The target was 2-oxo-4-hydroxy-4-carboxy-5-ureidoimidazoline decarboxylase.

Target sequence: MLLEEFNRADRDEAVAALRPCVDVGRWYEGLVDRRPFPSIEALVTQATVVAEPFTPREIASALAHHPRIGERSQGDSRESTLSRSEQAGVDPSDAEIQEALRAGNIAYEERFGRVFLIRAAGRSAAEILASLQERLQNDPEVEDLVVAEQLSEIALLRLRGTVTA

Starting binder sequence: MREENEFLLEILEEALEEAEEELEEDPGDGEAQLYYNSLQDLIAQVEEDPDFDASVITFFFAYMPGGYADRMADLYDEYAEYVRANQ

Backbone model:
């Protein structure tokens, strides 16, 4: 959607465009109600301000229906595929990282009661694993701030993909 | 590019074509638009990095609404099955 189209869209249409970026009412309504924006830079600047910081309640709402990838109990194929990949001579470093990511996801969800959230675009699997292992050690209040920051980064990436000049 | 990443690119491009067709039928579907955009981003990363590690895919969609996280997990499982079968 072009910025000009976003600026003149009906309120419901503009909300529908932004809500998938992050399902936080304060964020998407706050942006829609400040239209028109003179540039993408102005839009992104406002989106950053409104997202600083997302509250624990807003984080929980945004993540409420997200499936847990590491704890999906569906299909023998997934668990069997990972095991068979190890047996089939997949690069040992790749298999080791994949298992560590899976185990770390389970541990994170058990400790914090929510999916592990990270802006994965532009990060390697090793960088994600390092972050997951570090964040597993955070106090819950510290981790809430990190999650809010990652959620904001994801929302801004999605906003730039949704509204263009 | 690795042979396994050529296959990964093929399945991602097929998923992108399917998502594009779904969007043509319902252009106002913001969740489908997000899935389409995410597929485009993954394709670009696979094309830009000859050593792309497909395990990143599971985290790329950890925060995807609706059934789209499951669809991406199924794409990853298809890739993993190919790698196993071609060892």
């Amino acid at each position: 959607m072009l910025l000009e189209e976003f600026n003149r869209a009906d309120r419901d249409e503009a909300v529908a465009a932004l809500r998938p970026c992050v399902d936080v009412g304060r964020w998407y309504e706050g942006l829609v109600d400040r239209r028109p924006f003179p540039s993408i830079e102005a839009l992104v600047t406002q989106a950053t301000v409104v997202a600083e910081p997302f509250t624990p309640r807003e984080i929980a709402s945004a993540l409420a229906h997200h499936p847990r990838i590491g704890e999906r109990s569906q299909g023998d194929s997934r668990e069997s595929t990972l095991s068979r990949s190890e047996q089939a001579g997949v690069d040992p470093s790749d298999a080791e990282i994949q298992e560590a990511l899976r185990a770390g996801n389970i541990a994170y969800e058990e400790r914090f009661g929510r999916v592990f959230l990270i802006r994965a675009a532009g990060r390697s699997a090793a960088e994600i694993l390092a972050s997951l292992q570090e964040r597993l050690q955070n106090d819950p209040e510290v981790e809430d701030l990190v999650v809010a920051e990652q959620l904001s980064e994801i929302a801004l990436l999605r906003l730039r993909g949704t509204v263009t000049a | 590019m690795r042979e396994e990443n050529e296959f990964l690119l093929e399945i991602l491009e097929e998923a992108l074509e399917e998502a594009e067709e779904e969007l043509e039928e319902d252009p106002g579907d913001g969740e489908a638009q997000l899935y389409y955009n995410s597929l485009q981003d993954l394709i670009a990363q696979v094309e830009e990095d000859p050593d792309f590690d497909a395990s990143v895919i599971t985290f790329f969609f950890a925060y995807m609404p609706g059934g789209y996280a499951d669809r991406m997990a199924d794409l990853y499982d298809e890739y993993a099955e190919y790698v196993r079968a071609n060892q």

All structures and changes in binding described here were predicted, and none was measured.

## Candidate 1

Carrying tryptophan in place of Met64, the binder was predicted to attach far less firmly than the starting design, which remained the incumbent. This loop methionine had made a backbone hydrogen bond to target His66. The variant could not be placed reliably, perhaps because the bulky indole suited the loop poorly.

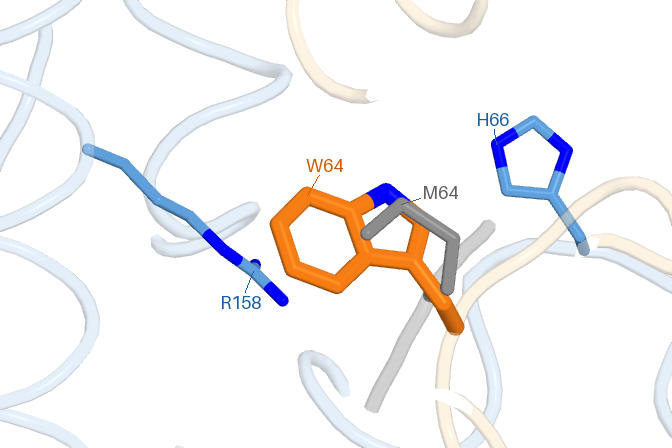
Tryptophan (orange) in place of binder Met64 (gray), with target His66 and Arg158 (blue). In every panel, a dashed line is a polar contact in that particular model; a bond that most other predictions lack is treated as absent in the text.

## Candidate 2

Computationally, the binder with proline in place of Glu31 and arginine in place of Tyr76 bound very unfavorably compared with the incumbent. The original residues had only grazed target Pro20 and Gln98, respectively, yet no dependable binding mode remained. Proline may have disturbed helix 2, or arginine the surface of helix 4; their effects were not separated.

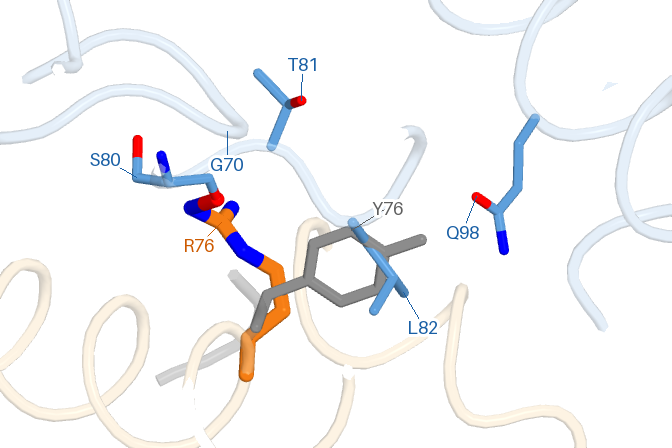
Arginine in place of binder Tyr76, with target Thr81, Leu82 and Gln98.

## Candidate 3

With leucine in place of Ala62, the modelled interface was plausibly less stable. The alanine, in binder helix 3, had lightly touched target His66, Pro67, Ile69 and Phe116. Enlarging it left the binder's position uncertain, suggesting that there was little room between these neighbors.

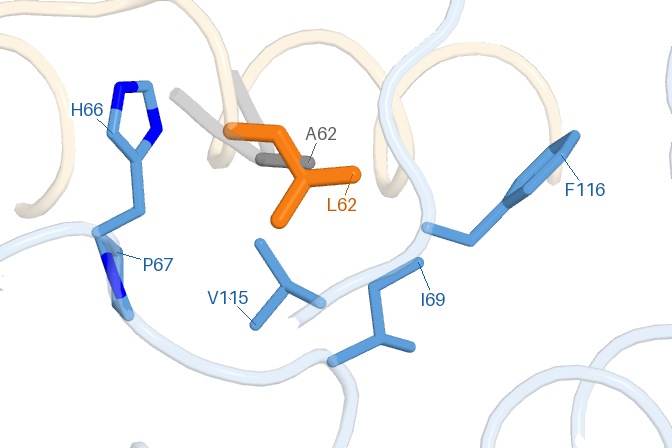
Leucine in place of binder Ala62, with target His66, Pro67, Ile69 and Phe116.

## Candidate 4

With serine in place of Ala80, the binder was expected to attach about as firmly as the incumbent. Neither residue at this helix 4 position made lasting contact, so the hydroxyl had no evident target partner. Binder Gln87 gained packing against target Gly89, but the substitution was not retained.

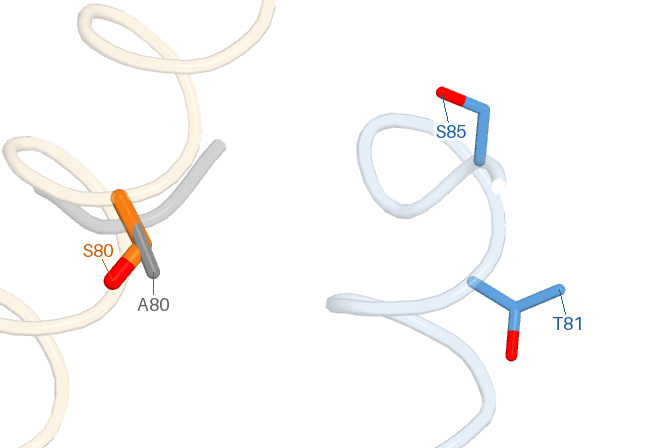
Serine in place of binder Ala80, with target Thr81 and Ser85.

## Candidate 5

In the calculations, the binder carrying valine in place of Ala80 bound comparably to the incumbent. The larger side chain just reached target Arg84 and Ser85, apparently too lightly to bury useful surface, and alanine was kept.

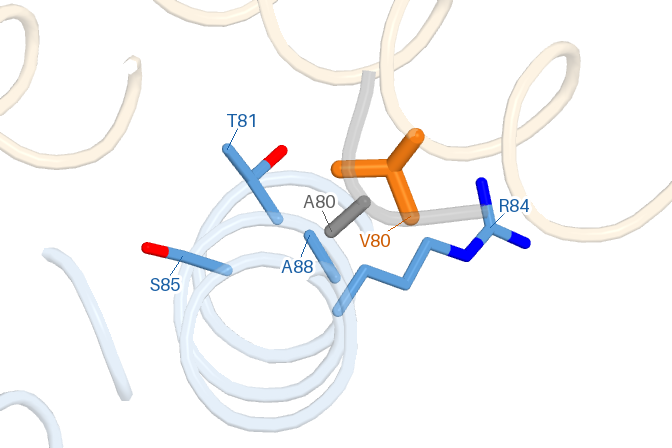
Valine in place of binder Ala80, with target Thr81, Arg84, Ser85 and Ala88.

## Candidate 6

Isoleucine in place of Leu34 gave an interface predicted to be more stable, and this candidate became the incumbent. Both isomers packed from binder helix 2 against target Pro20 and Arg158. Branching nearer the backbone may have fitted that surface better, although a new hydrogen bond elsewhere, from binder Asp53 to target Gln98, could also have contributed.

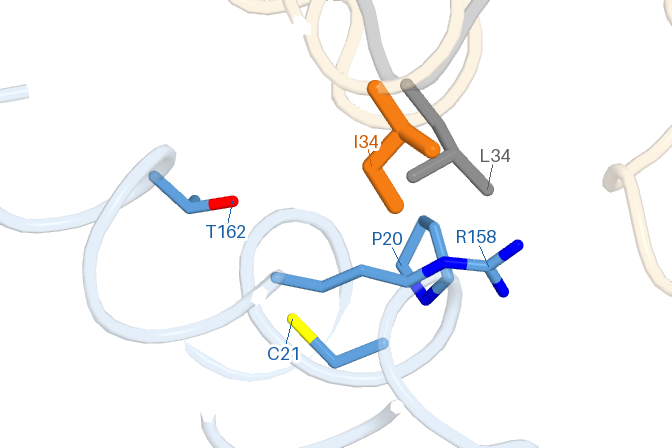
Isoleucine in place of binder Leu34, with target Pro20, Cys21, Arg158 and Thr162.

## Candidate 7

Carrying methionine in place of Phe59, asparagine in place of Met64 and phenylalanine in place of Tyr76, the binder was predicted to attach far less firmly. In the incumbent, Phe59 had rested against target Leu101, Asn105, Phe116 and Ile128, Met64 had made its backbone hydrogen bond to target His66, and Tyr76 had lain against target Thr81 and Ser85. No trustworthy arrangement emerged for the variant. Losing a packed ring or a hydroxyl near polar partners could have mattered, but no single substitution could be blamed.

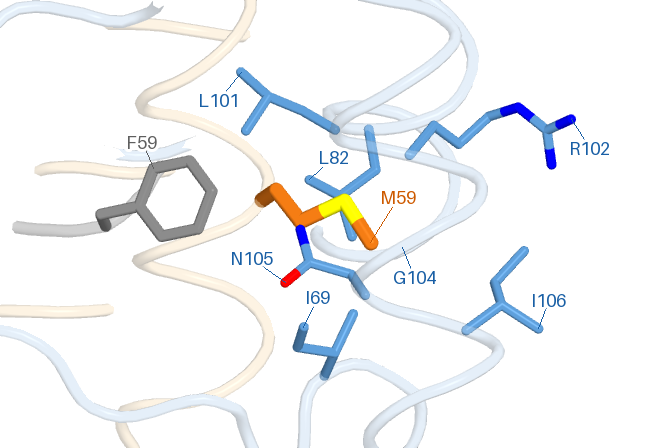
Methionine in place of binder Phe59, overlaid on the earlier design's pose, with target Ile69, Leu82, Leu101 and Asn105.

## Candidate 8

With tyrosine in place of Val56, computed binding compared very unfavorably with that of the incumbent. The valine had nestled from binder helix 3 against target Ala125 and Ile128, whereas the variant had no well-defined placement. A phenolic ring was probably too large for this close, nonpolar contact.

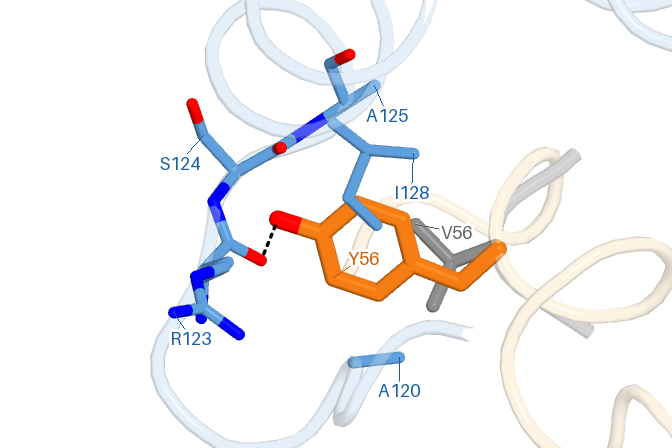
Tyrosine in place of binder Val56, with target Ser124, Ala125 and Ile128.

## Candidate 9

Aspartate in place of Phe59 left the predicted interface far less stable. The binder's ring had occupied the largely hydrophobic site formed by target Leu101, Asn105, Phe116 and Ile128, and without it the complex could not be modelled with confidence. A short carboxylate would both forfeit that packing and be costly to withdraw from water.

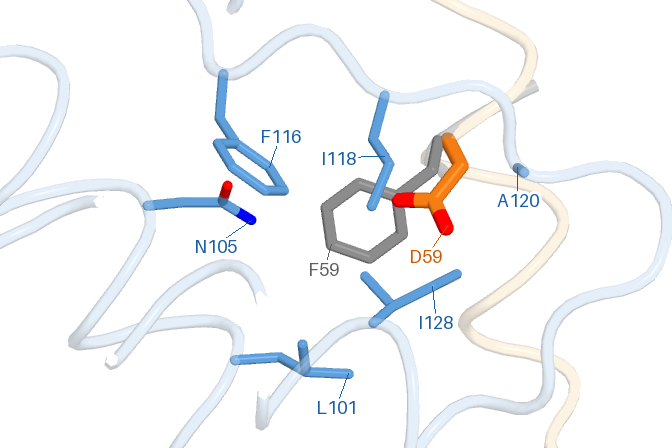
Aspartate in place of binder Phe59, overlaid on the earlier design's pose, with target Leu101, Asn105, Phe116 and Ile128.

## Candidate 10

With lysine in place of Arg2, arginine in place of Val56 and glycine in place of Ala73, the binder was expected to attach much less firmly. Its Arg2 had formed a salt bridge with target Asp94, its Val56 had met target Ala125 and Ile128, and its Ala73 had brushed target Arg72 and Thr81. The variant's orientation was unresolved. A long, charged residue at position 56 was a reasonable suspect, given the tyrosine result, but glycine could also have loosened helix 4, and none of the substitutions was tested alone.

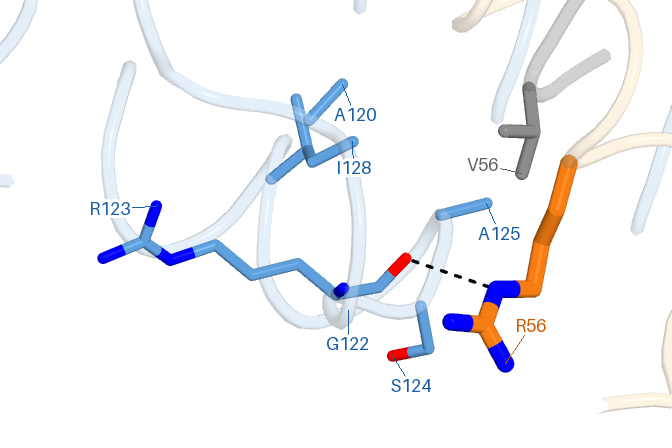
Arginine in place of binder Val56, with target Arg123, Ser124, Ala125 and Ile128.

## Candidate 11

Computationally, the binder carrying aspartate in place of Ser38, leucine in place of Thr58 and tyrosine in place of Phe60 bound more favorably than the incumbent and replaced it. In binder helix 2, Ser38 had lacked a consistent partner, whereas Asp38 formed a salt bridge with target Arg158. In helix 3, Thr58 had contacted target Leu82, whereas Leu58 met target Ile69; Tyr60 preserved the ring's packing against target Ala120 and Ala121. Charge pairing and a more hydrophobic contact may both have helped, but the gain could be assigned only to the set.

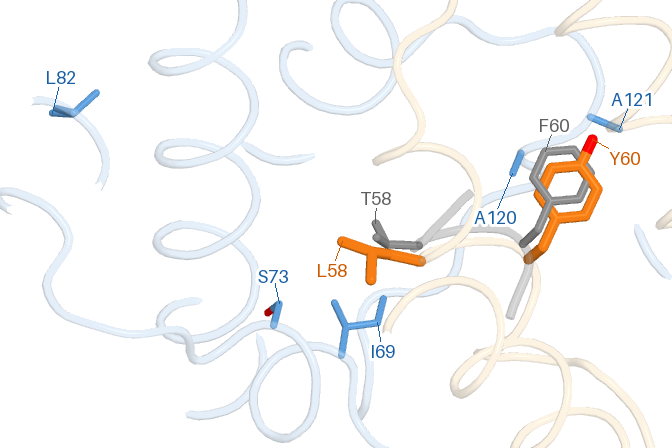
Tyrosine in place of binder Phe60 and leucine in place of binder Thr58, with target Ile69, Leu82, Ala120 and Ala121.

## Candidate 12

With phenylalanine in place of Ile34, the modelled interface was plausibly far less stable. The ring kept the contacts with target Pro20 and Arg158 and also reached target Cys21, while binder Glu31 lost its packing against target Pro20. The extra bulk may have unsettled helix 2, although the contacts alone did not explain so large a loss.

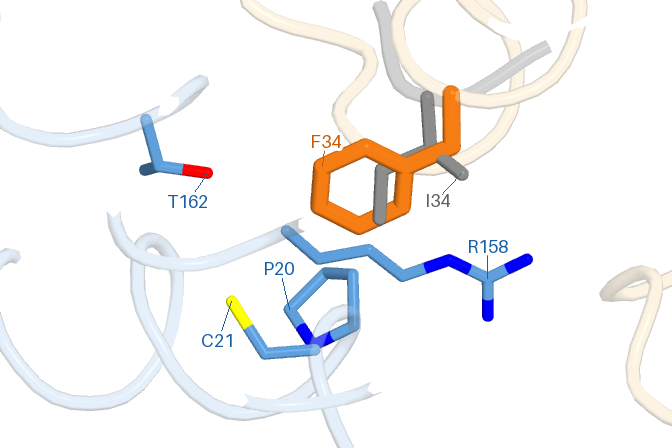
Phenylalanine in place of binder Ile34, with target Pro20, Cys21, Arg158 and Thr162.

## Candidate 13

Carrying isoleucine in place of Phe61 and serine in place of Arg84, the binder was predicted to attach more firmly and became the incumbent. Its Phe61 had packed against target Pro67, Ile69 and Arg72, whereas Ile61 made no persistent contact. In helix 4, binder Arg84 had lain beside the target's own Arg84, and the serine only skimmed target Ala88. Nearby, binder Asp77 gained a salt bridge with target Arg84, and binder Val83 settled against target Ala88. Removing a like charge may have let this helix engage, though neither substitution was examined separately.

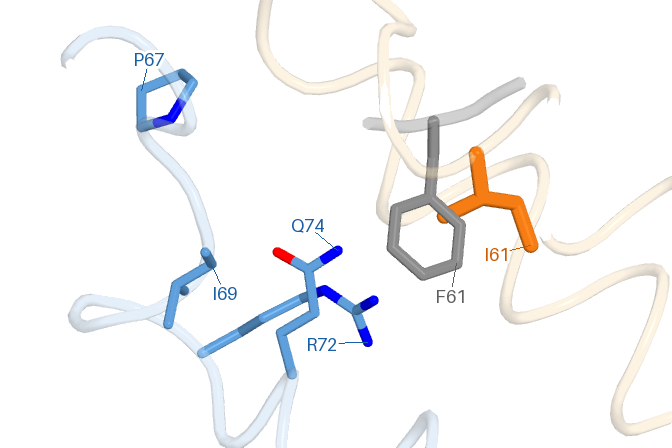
Isoleucine in place of binder Phe61, with target Pro67, Ile69 and Arg72.

## Candidate 14

With tryptophan in place of Met64, now in the updated background, computed binding compared unfavorably with that of the incumbent. The methionine had made only glancing contact with target Arg158, while in the variant both binder Trp64 and Tyr63 gained backbone hydrogen bonds to target His66. These contacts did not explain the decline, but its direction agreed with the earlier tryptophan result.

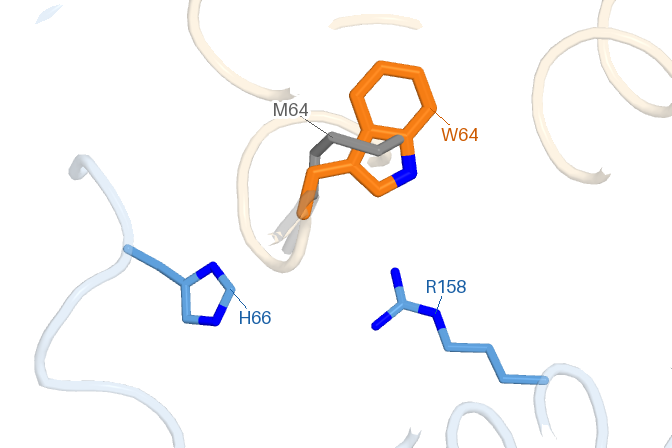
Tryptophan in place of binder Met64, with target His66 and Arg158.

## Candidate 15

Glutamate in place of Tyr63 gave an interface predicted to be less stable. The tyrosine, in binder helix 3, had packed against target Leu117, Ile154 and Arg158. Glutamate kept the contact with target Ile154 and the backbone hydrogen bond to target Arg158, and added a hydrogen bond to the backbone of target Ala120. However, the binder shifted: its Ala62 now pressed against target Ile69, while its Asp77 salt bridge and Val83 packing disappeared. The new contacts apparently could not make up for the ring's broad surface and the hold of helix 4.

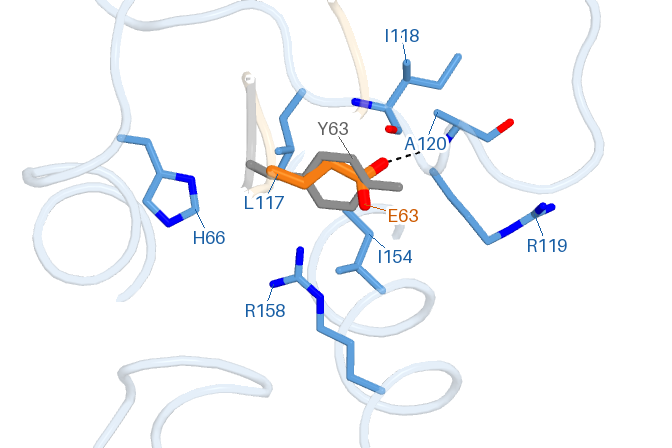
Glutamate in place of binder Tyr63, with target Leu117, Ala120, Ile154 and Arg158.

## Candidate 16

With glutamate in place of Ser84, the binder was expected to attach with about equal firmness, and serine was retained. A marginal contact with target Ala88 gave way to one with target Gln87. The glutamate formed no salt bridge with target Arg84, which may be why a negative charge added nothing.

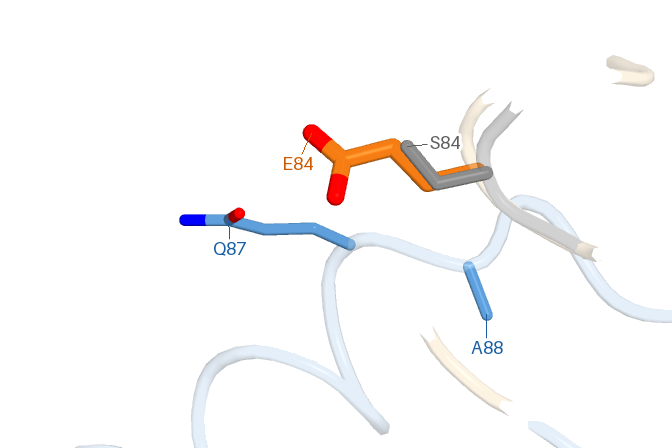
Glutamate in place of binder Ser84, with target Gln87 and Ala88.

## Candidate 17

In the calculations, the binder carrying valine in place of Gly30 bound comparably to the incumbent and was not adopted. The glycine, in helix 2, had scarcely reached target Ala16 and Pro20, whereas valine packed against target Ala17, Pro20 and Thr162. The contacts did not reveal why this extra packing brought no advantage.

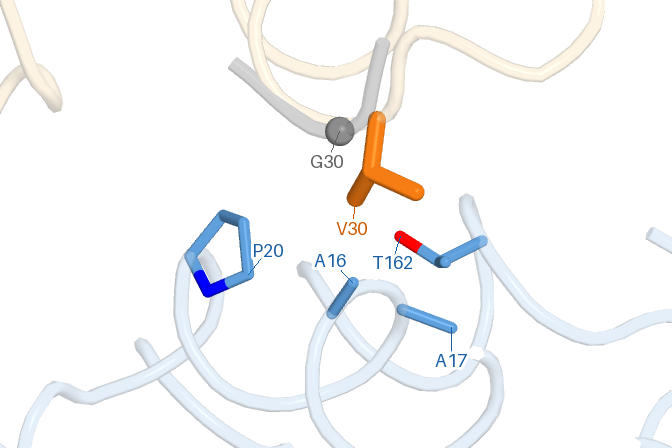
Valine in place of binder Gly30, with target Ala16, Ala17, Pro20 and Thr162.

## The resulting design

Candidate 13 was the best overall, with a confidently modelled interface and far better predicted binding than the starting design. It had acquired Ile34, Asp38, Leu58, Tyr60, Ile61 and Ser84.

Final binder sequence: MREENEFLLEILEEALEEAEEELEEDPGDGEAQIYYNDLQDLIAQVEEDPDFDASVILFYIAYMPGGYADRMADLYDEYAEYVSANQ

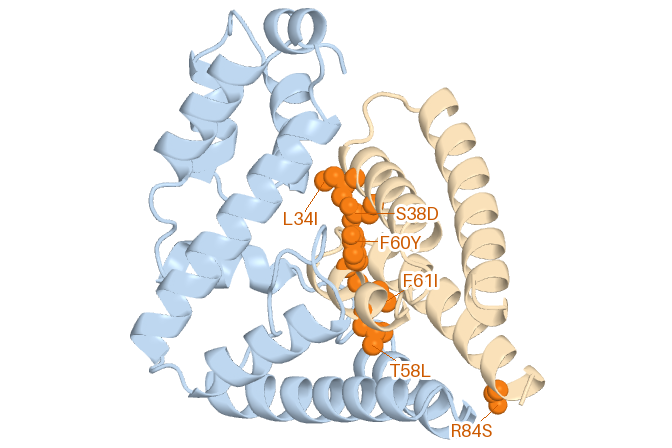
The final complex, with the target pale blue, the binder pale orange and side chains that differ from the start as orange spheres.

## What the predictions favored

The predictions favored an interface centered on hydrophobic and aromatic residues in binder helix 3: Phe59 against target Leu101, Phe116, Ile118 and Ile128, Tyr63 against target Leu117, Ile154 and Arg158, and a compact Val56 against target Ala125 and Ile128. Beside them, binder Tyr60 covered target Ala120 and Ala121, and binder Leu58 met target Leu82 in the final model.

In helix 2, isoleucine was preferred to leucine or phenylalanine at position 34, facing target Pro20 and Arg158, and binder Asn37 hydrogen-bonded to the backbone of target Gly161. Binder Asp38 belonged to a favorable set, although its salt bridge was not among the final model's main contacts. Elsewhere, the favored design paired opposite charges, binder Arg2 with target Asp94 and binder Asp77 with target Arg84, and had no positive charge at binder position 84.

The predictions argued against acidic replacements for the rings at binder positions 59 and 63, and against added bulk at positions 34, 56, 62 and 64. Positions 30 and 80 tolerated the small residues tried without benefiting from them. Overall, matching side-chain size and charge to the local target surface appeared to matter more than adding contacts.